Substitutions in a nanobody against ribosomal protein bS16

A tryptophan sits in a loop of small ribosomal subunit protein bS16, with a glycine on one side and an isoleucine on the other. That loop, with the neighbouring strands and a helix, forms the site this nanobody addresses. Every structure and outcome here is computed, so a verdict on binding describes a predicted interface that no experiment has tested.

The target sequence: MVVIRLARFGRKKRPFYRIVVTDSRKRRDSGWIESIGYYNPLTDPVTVKIDEERLNYWLGVGAKMSERVKKLSGK

The starting nanobody: QVQLQESGGGLVQAGGSLRLSCAASGSIISSNTNGWYRQAPGKEREFVAAILRGGSTVYADSVKGRFTISRDNAKNTVYLQMNSLKPEDTAVYYCAVHEYRRPGYSYWGQGTQVTVSS

In silico complex, binder last:
Amino acid sequence: MVVIRLARFGRKKRPFYRIVVTDSRKRRDSGWIESIGYYNPLTDPVTVKIDEERLNYWLGVGAKMSERVKKLSGK
Amino acid sequence: QVQLQESGGGLVQAGGSLRLSCAASGSIISSNTNGWYRQAPGKEREFVAAILRGGSTVYADSVKGRFTISRDNAKNTVYLQMNSLKPEDTAVYYCAVHEYRRPGYSYWGQGTQVTVSS
Repeated sequence: MVVIRLARFGRKKRPFYRIVVTDSRKRRDSGWIESIGYYNPLTDPVTVKIDEERLNYWLGVGAKMSERVKKLSGK
Repeated sequence: QVQLQESGGGLVQAGGSLRLSCAASGSIISSNTNGWYRQAPGKEREFVAAILRGGSTVYADSVKGRFTISRDNAKNTVYLQMNSLKPEDTAVYYCAVHEYRRPGYSYWGQGTQVTVSS
């Protein structure tokens, strides 16, 4: 199943996330299909960027968003 | 400057096979996600297949069981074996490399035309 989730980057105690399209059956360390955005919780205000065209494409082909991505995208 | 070049496209009858190749001019294949996409006239570019940096593969439902993605890291080349081709597979096929260490950086080829006649 294709899912859209956060992938953690950054240093210990300094998180930075990519919003990625991946296969939920694959190990998290195997990588992702593509990156469609990012979320930096350490900025004020927090930074969220999502490529809406790619998000809509993947949703249209049946991908599911994680709960965290749903909250970040407002969908 | 890294470039990707697709080859192997052409005209084929329904039920036939083609093998696409994507050669990279630099060492960008082995550590990244390598993907094939396609775009038919008037449609969005759609995902076809990917081989992830860890080596596992993902396929669009419309091509599962018919298409196989593979890569040869020594030759800096990604392949797409396409069997049991249908007219619906007609499109320009693009290879892509999505950098893992620089998320959001992607390389795209110029595309190769695949035409499947009924």

Numbering is sequential along each chain and follows no antibody scheme. In the starting model, the target's Trp32 is surrounded by Thr33 from CDR1, Leu52 from CDR2, and Tyr100 and Pro103 from CDR3. The CDR2 backbone hydrogen-bonds to target Lys26 and Ser30. In the nanobody's framework, Tyr37 hydrogen-bonds to target Glu34, and Phe47 lies against target Ile33, Tyr57 and Trp58. Each mutant is built on the incumbent, the best design so far, and compared with it.

The first mutant is p.Arg101Gly, removing a CDR3 side chain that has no stable contact with the target. It scores level with the starting design, which remains the incumbent. The glycine grazes target Phe9, Arg18 and Trp32, binder Pro103 loses those same partners, and binder Arg102 reaches target Phe16. The loop seems to trade one set of contacts for another.

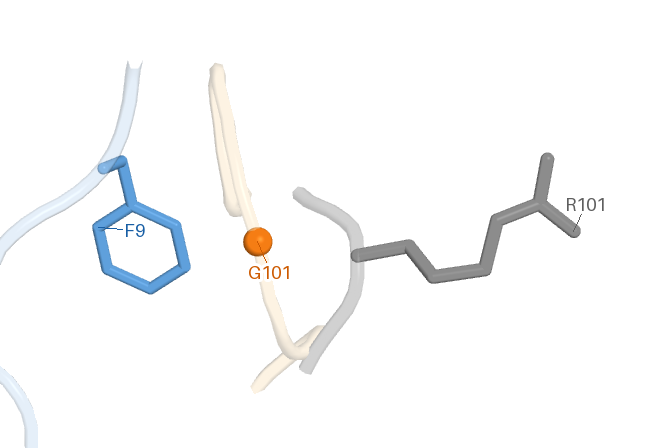
The p.Arg101Gly substitution beside target Phe9, with the old side chain in gray, the new residue in orange and the target in blue. Only one of the repeated predictions is pictured each time, with dashes for its possible hydrogen bonds; the text goes by what most predictions agree on, which may be fewer bonds.

Next, p.Tyr100Arg comes with p.Tyr105Ser, both in CDR3. Tyr100 rests on target Trp32, while Tyr105 has no consistent partner. Predicted affinity falls steeply. The model cannot place this nanobody reliably, so there are no new contacts to read, and the blame cannot be divided between the substitutions.

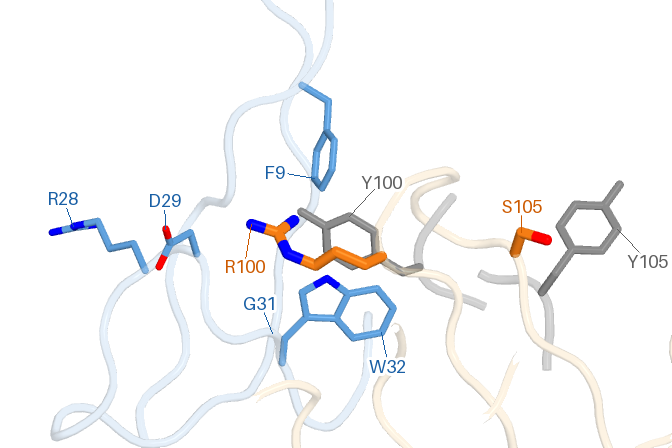
The p.Tyr100Arg and p.Tyr105Ser pair with target Phe9, Arg28, Asp29, Gly31 and Trp32.

In CDR2, p.Leu52Gln replaces a leucine nestled among target Lys26, Ser30, Trp32 and Ile33. The mutant is a much poorer predicted binder, with no dependable docking. Glutamine is similar in size, so the likely problem is a polar amide where hydrocarbon used to cover the target.

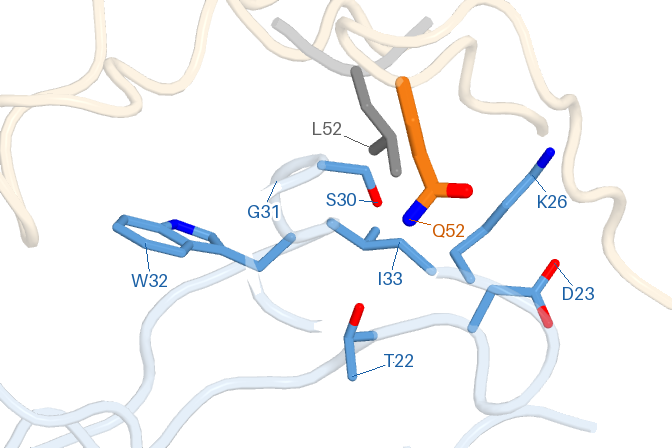
Binder p.Leu52Gln among target residues including Lys26, Ser30, Trp32 and Ile33.

The following mutant combines p.Gly54Asn in CDR2 with p.Ser106Asp in CDR3. Gly54 shares a main-chain hydrogen bond with target Ser30, and Ser106 makes no lasting contact. The pair scores above the incumbent, and both substitutions are carried forward. Asn54 keeps the bond and also leans on Ser30, while Asp106 just reaches target Arg18 and Ser35. Either the added packing or a negative charge near Arg18 could be responsible.

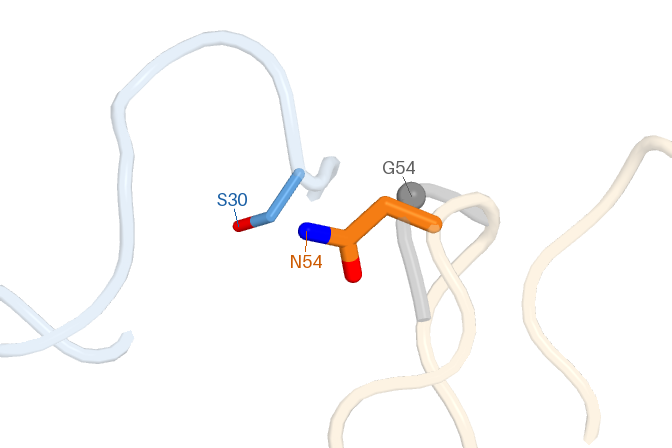
Binder p.Gly54Asn next to target Ser30.

On this background, p.Leu52Arg changes the leucine that now touches target Lys26, Ser30 and Ile33. Predicted affinity falls a long way, and no trustworthy complex emerges. A long cation is probably ill suited to a spot between a lysine and an isoleucine.

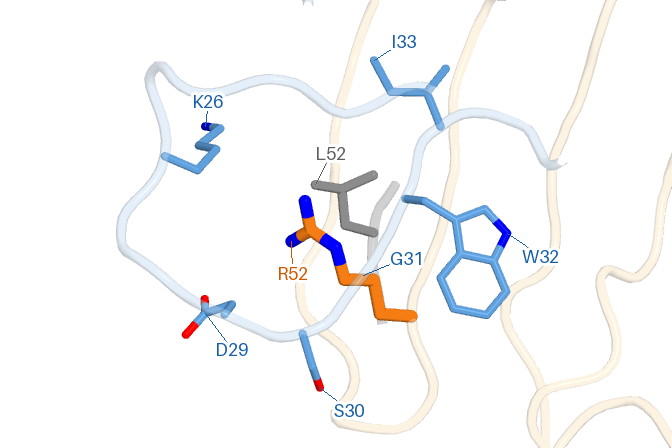
Binder p.Leu52Arg with target Lys26 and the stretch from Asp29 to Ile33.

In CDR1, p.Thr33Leu alters a threonine that hydrogen-bonds to the backbone of target Trp32 and touches target Ile33. This mutant scores far below the incumbent. Its placement is uncertain, but leucine has no hydroxyl to offer and may be too bulky so close to the target's main chain.

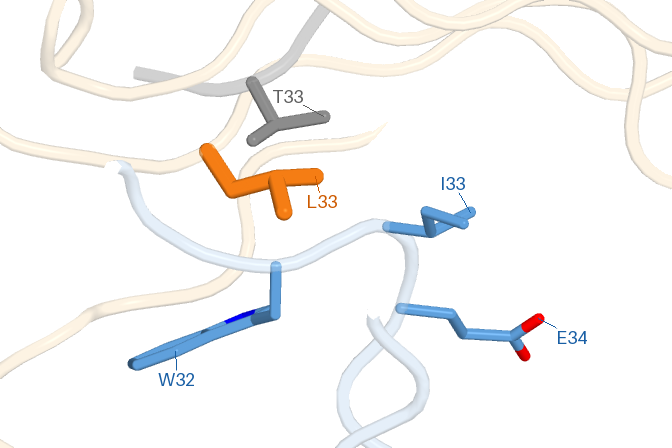
Binder p.Thr33Leu facing target Trp32, Ile33 and Glu34.

The substitution p.Arg53Ser shortens a CDR2 residue that pairs backbone to backbone with target Ser30 and lies along Ser30 and Gly31. Predicted affinity is essentially unchanged, and the incumbent stays. Serine preserves the main-chain bond and adds its own hydrogen bond to the Ser30 backbone, which may offset the lost packing. Elsewhere, binder Tyr37 stops pressing against target Glu34.

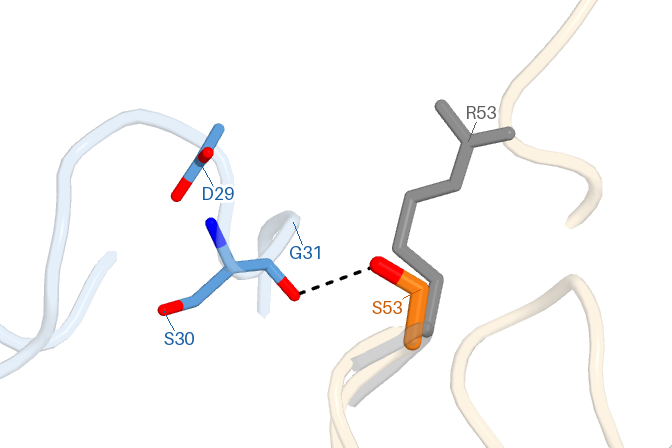
Binder p.Arg53Ser alongside target Asp29, Ser30 and Gly31.

Now p.Tyr100Arg is tried alone, replacing a ring that covers target Gly31 and Trp32. The result is a poorer predicted binder. Arginine still meets Trp32, but both it and binder Arg53 are off Gly31, and binder Tyr37 loses its packing with target Glu34. An uncharged side chain probably fits this surface better. The loss is smaller than with p.Tyr105Ser included, though the backgrounds also differ.

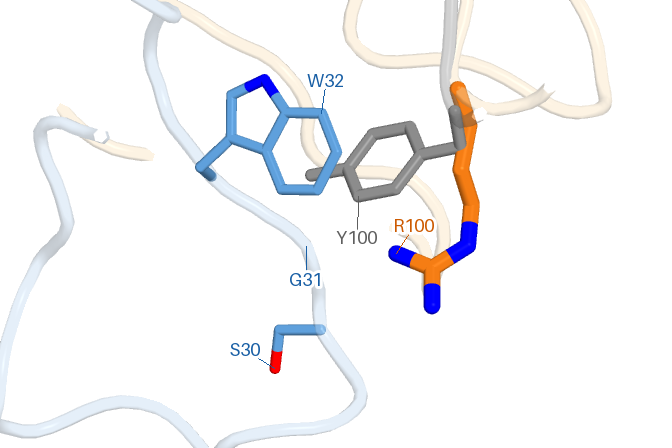
Binder p.Tyr100Arg near target Ser30, Gly31 and Trp32.

With p.Ser56Trp, a small CDR2 residue touching target Lys26 becomes a large aromatic one. Predicted affinity falls. The tryptophan also touches Lys26, but the hydrogen bond from the backbone of binder Thr57 to that lysine disappears, suggesting that the extra bulk disturbs a useful polar contact.

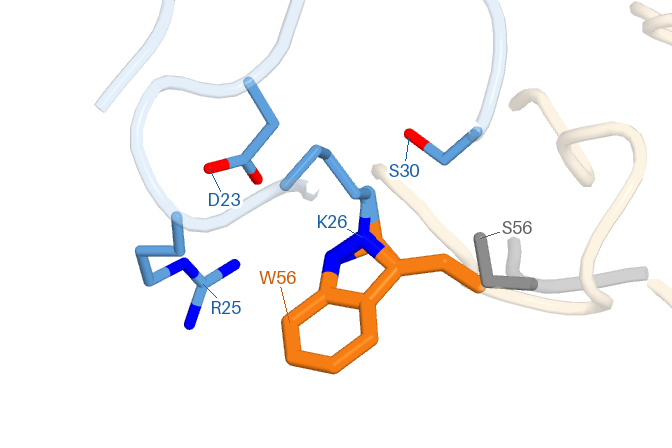
Binder p.Ser56Trp with target Asp23, Arg25, Lys26 and Ser30.

Another mutant joins p.Arg53Ile to the reversion p.Asn54Gly. Both old residues contact target Ser30 and bond to its backbone, and Arg53 also reaches target Gly31. It scores below the incumbent. Ile53 holds on to Ser30 but not Gly31, and Gly54 only brushes Ser30. Binder Thr33 and Leu52 come away from target Ile33, although new contacts form with target Trp32, Phe16 and the Ile33 backbone. CDR2 appears less well seated, and either substitution could be the cause.

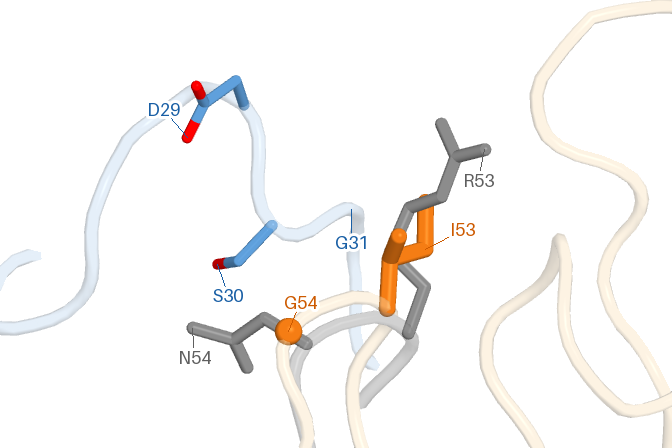
The p.Arg53Ile and p.Asn54Gly pair beside target Asp29, Ser30 and Gly31.

The single substitution p.Arg53Leu replaces the same arginine along target Ser30 and Gly31 while leaving binder Asn54 in place. This is a poorer predicted binder. Leucine reproduces the arginine's contacts, so they do not explain the loss. Since serine is tolerated, the position may prefer a polar side chain, whatever its length.

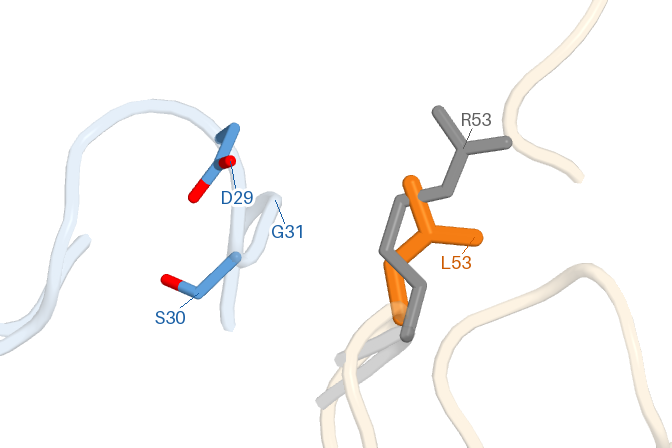
Binder p.Arg53Leu with target Asp29, Ser30 and Gly31.

Further along CDR2, p.Val58Gln replaces a valine lying against target Asp23 and Ile33. Predicted affinity falls sharply. Glutamine keeps both neighbours, binder Tyr100 leaves target Gly31 for Phe9 and Arg18, and binder Lys64 is no longer near the like charge of target Arg25. None of that obviously accounts for so large a loss. The cost of partly burying an amide against Ile33 is a plausible reason.

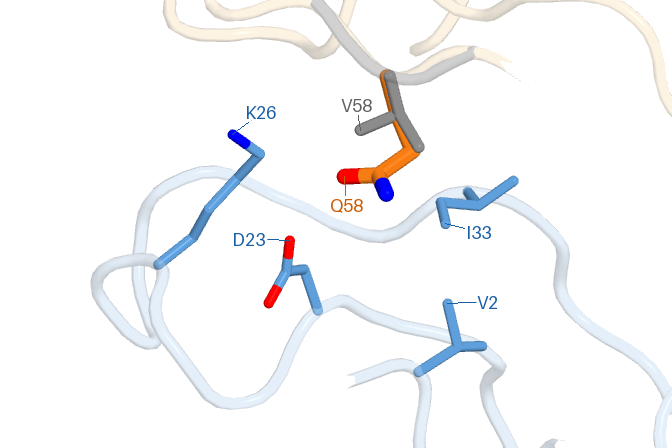
Binder p.Val58Gln amid target Val2, Asp23, Lys26 and Ile33.

Then p.Leu52Ala trims the side chain that spans target Lys26, Ser30 and Ile33 to a methyl group. The mutant scores far below the incumbent and finds no convincing position on the target. Alanine adds neither charge nor polarity, so the leucine's volume seems to matter as well as its hydrophobicity.

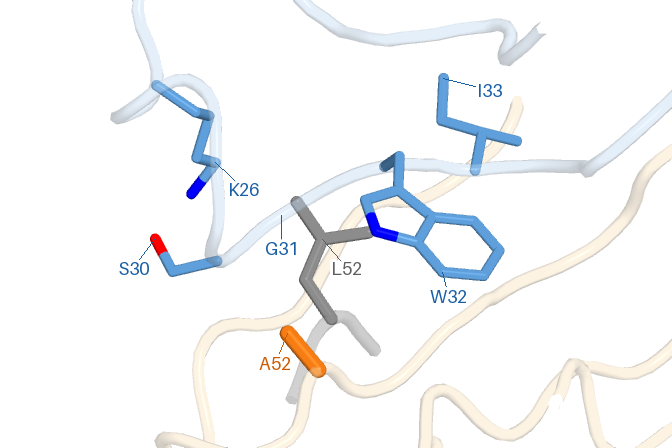
Binder p.Leu52Ala opposite target Lys26 and the stretch from Ser30 to Ile33.

The substitution p.Arg101Gly returns, now in a design where the backbone of Arg101 hydrogen-bonds to target Arg18. Predicted affinity rises, and this mutant becomes the incumbent. Gly101 retains that bond, and the backbone of binder Gly104 also engages Arg18. Glycine may let the loop turn its main chain toward the target's arginine while removing a nearby positive charge. The same change was neutral in the starting design, so its benefit apparently depends on binder Asn54, Asp106 or both.

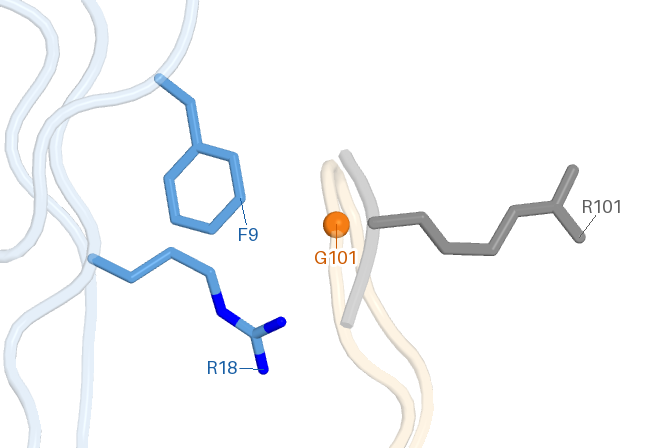
Binder p.Arg101Gly with target Phe9 and Arg18.

In the nanobody's CDR1, p.Ser30Glu puts a charge at a position with no regular target partner. Predicted affinity holds steady, and the substitution is not kept. The glutamate finds no partner either, presumably because it faces solvent.

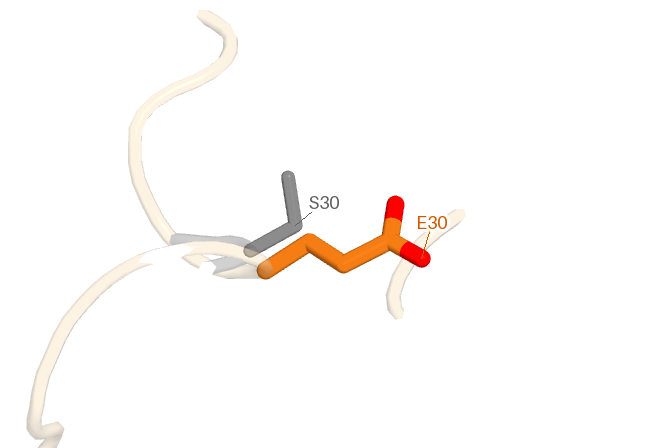
Binder p.Ser30Glu, with no target residue near enough to draw.

With p.Leu52Glu, an acid takes the leucine's place beside target Lys26, Ser30 and Ile33. The mutant is a far poorer predicted binder, and its complex cannot be modelled with confidence. Any attraction to Lys26 seems insufficient to replace the nonpolar bulk, which fits the results for glutamine, arginine and alanine.

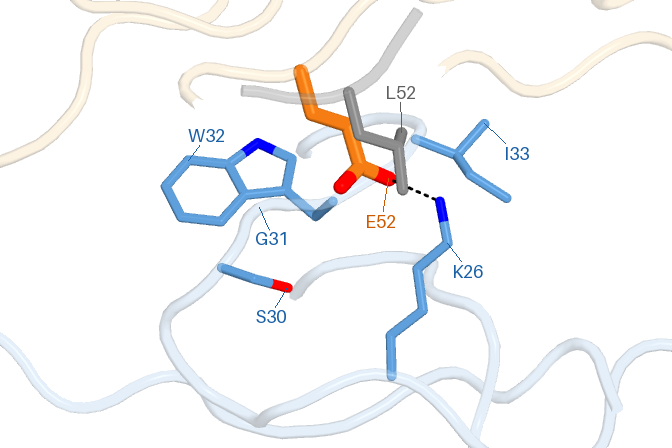
Binder p.Leu52Glu with target Lys26, Ser30, Gly31, Trp32 and Ile33.

In CDR3, p.Tyr100Val is paired with p.Gly104Tyr. Tyr100 currently sits against target Phe9 and Trp32, and the Gly104 backbone bonds to target Arg18. The mutant scores about even with the incumbent, which is retained. Val100 contacts target Gly31 and Trp32, while Tyr104 spreads over Phe9, Arg18 and Trp32. Hydrogen bonds are lost from binder Asn54 to target Ser30, and from binder positions 99 and 104 to Arg18. The relocated ring may roughly repay those losses.

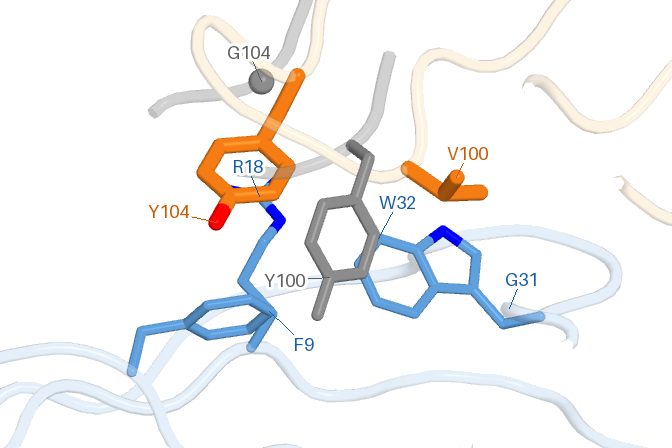
The p.Tyr100Val and p.Gly104Tyr pair with target Phe9, Arg18, Gly31 and Trp32.

In the same loop, p.Pro103Arg replaces a proline in only glancing contact with target Arg18. The mutant is a better predicted binder and takes over as incumbent. Arg103 is just as peripheral, but binder Arg102 now reaches target Phe9 and binder Arg53 settles against target Ser30. Meanwhile binder Asn54 gives up a hydrogen bond to Ser30, as does binder Glu99 to Arg18. The gain looks indirect, perhaps because removing the proline ring frees the loop to adjust.

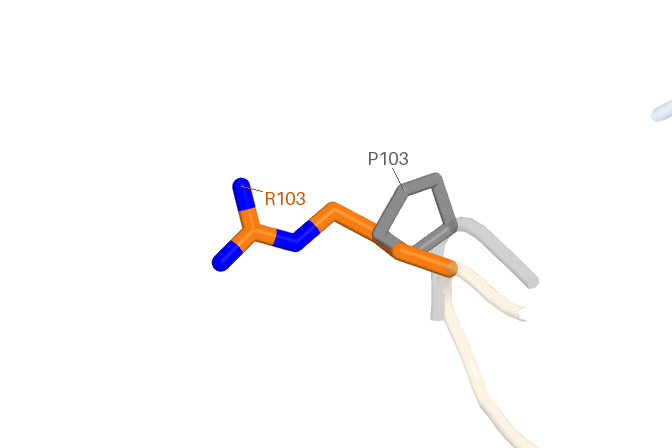
Binder p.Pro103Arg, with no target residue within drawing distance.

The next mutant carries p.Asn54Arg and p.Arg102Ser. Binder Asn54 touches target Ser30, and Arg102 lies across target Phe9 and Phe16. Predicted affinity falls. The new arginine contacts Ser30 and forms a salt bridge with target Asp29, but it also approaches target Arg27. Ser102 still meets both phenylalanines. Charge repulsion may cancel the salt bridge, or serine may cover the rings less fully, and this pair cannot distinguish the two.

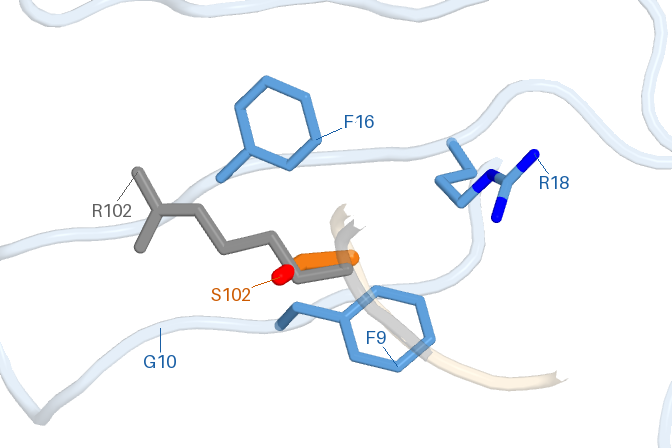
Binder p.Arg102Ser near target Phe9, Gly10, Phe16 and Arg18.

The best design overall therefore carries p.Gly54Asn, p.Arg101Gly, p.Pro103Arg and p.Ser106Asp. It is a far better predicted binder than the starting nanobody, with a confidently modelled interface.

Its sequence: QVQLQESGGGLVQAGGSLRLSCAASGSIISSNTNGWYRQAPGKEREFVAAILRNGSTVYADSVKGRFTISRDNAKNTVYLQMNSLKPEDTAVYYCAVHEYGRRGYDYWGQGTQVTVSS

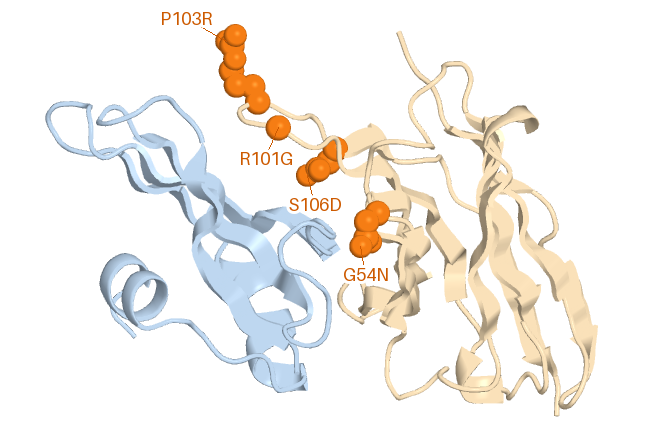
The whole final complex, with the target in pale blue, the binder in pale orange and the side chains that differ from the start as orange spheres.

The predictions favor a binder that preserves a close fit around target Lys26 and the stretch from Ser30 to Ile33. On the nanobody, that means a full-sized aliphatic residue like Leu52, a compact nonpolar one like Val58, and a small hydrogen-bonding one like Thr33. The CDR2 backbone bonds are best accompanied by a polar residue at position 53 and a small one at 56. Framework Tyr37 and Phe47 extend the interface to target Glu34 and the helix at Tyr57 and Trp58, though no mutant tests them.

In CDR3, the predictions favor a loop that offers its backbone to target Arg18 and covers target Phe9, Phe16 and Trp32. Gly101 and Arg103 each help in the background where they are adopted, while Tyr100 and Arg102 supply the packing. Binder Asn54 and Asp106 are supported only as a pair. The changes to avoid in the binder are polarity, charge or lost volume at position 52, an amide at 58, bulk at 33 or 56, a branched hydrocarbon at 53 and arginine at 100.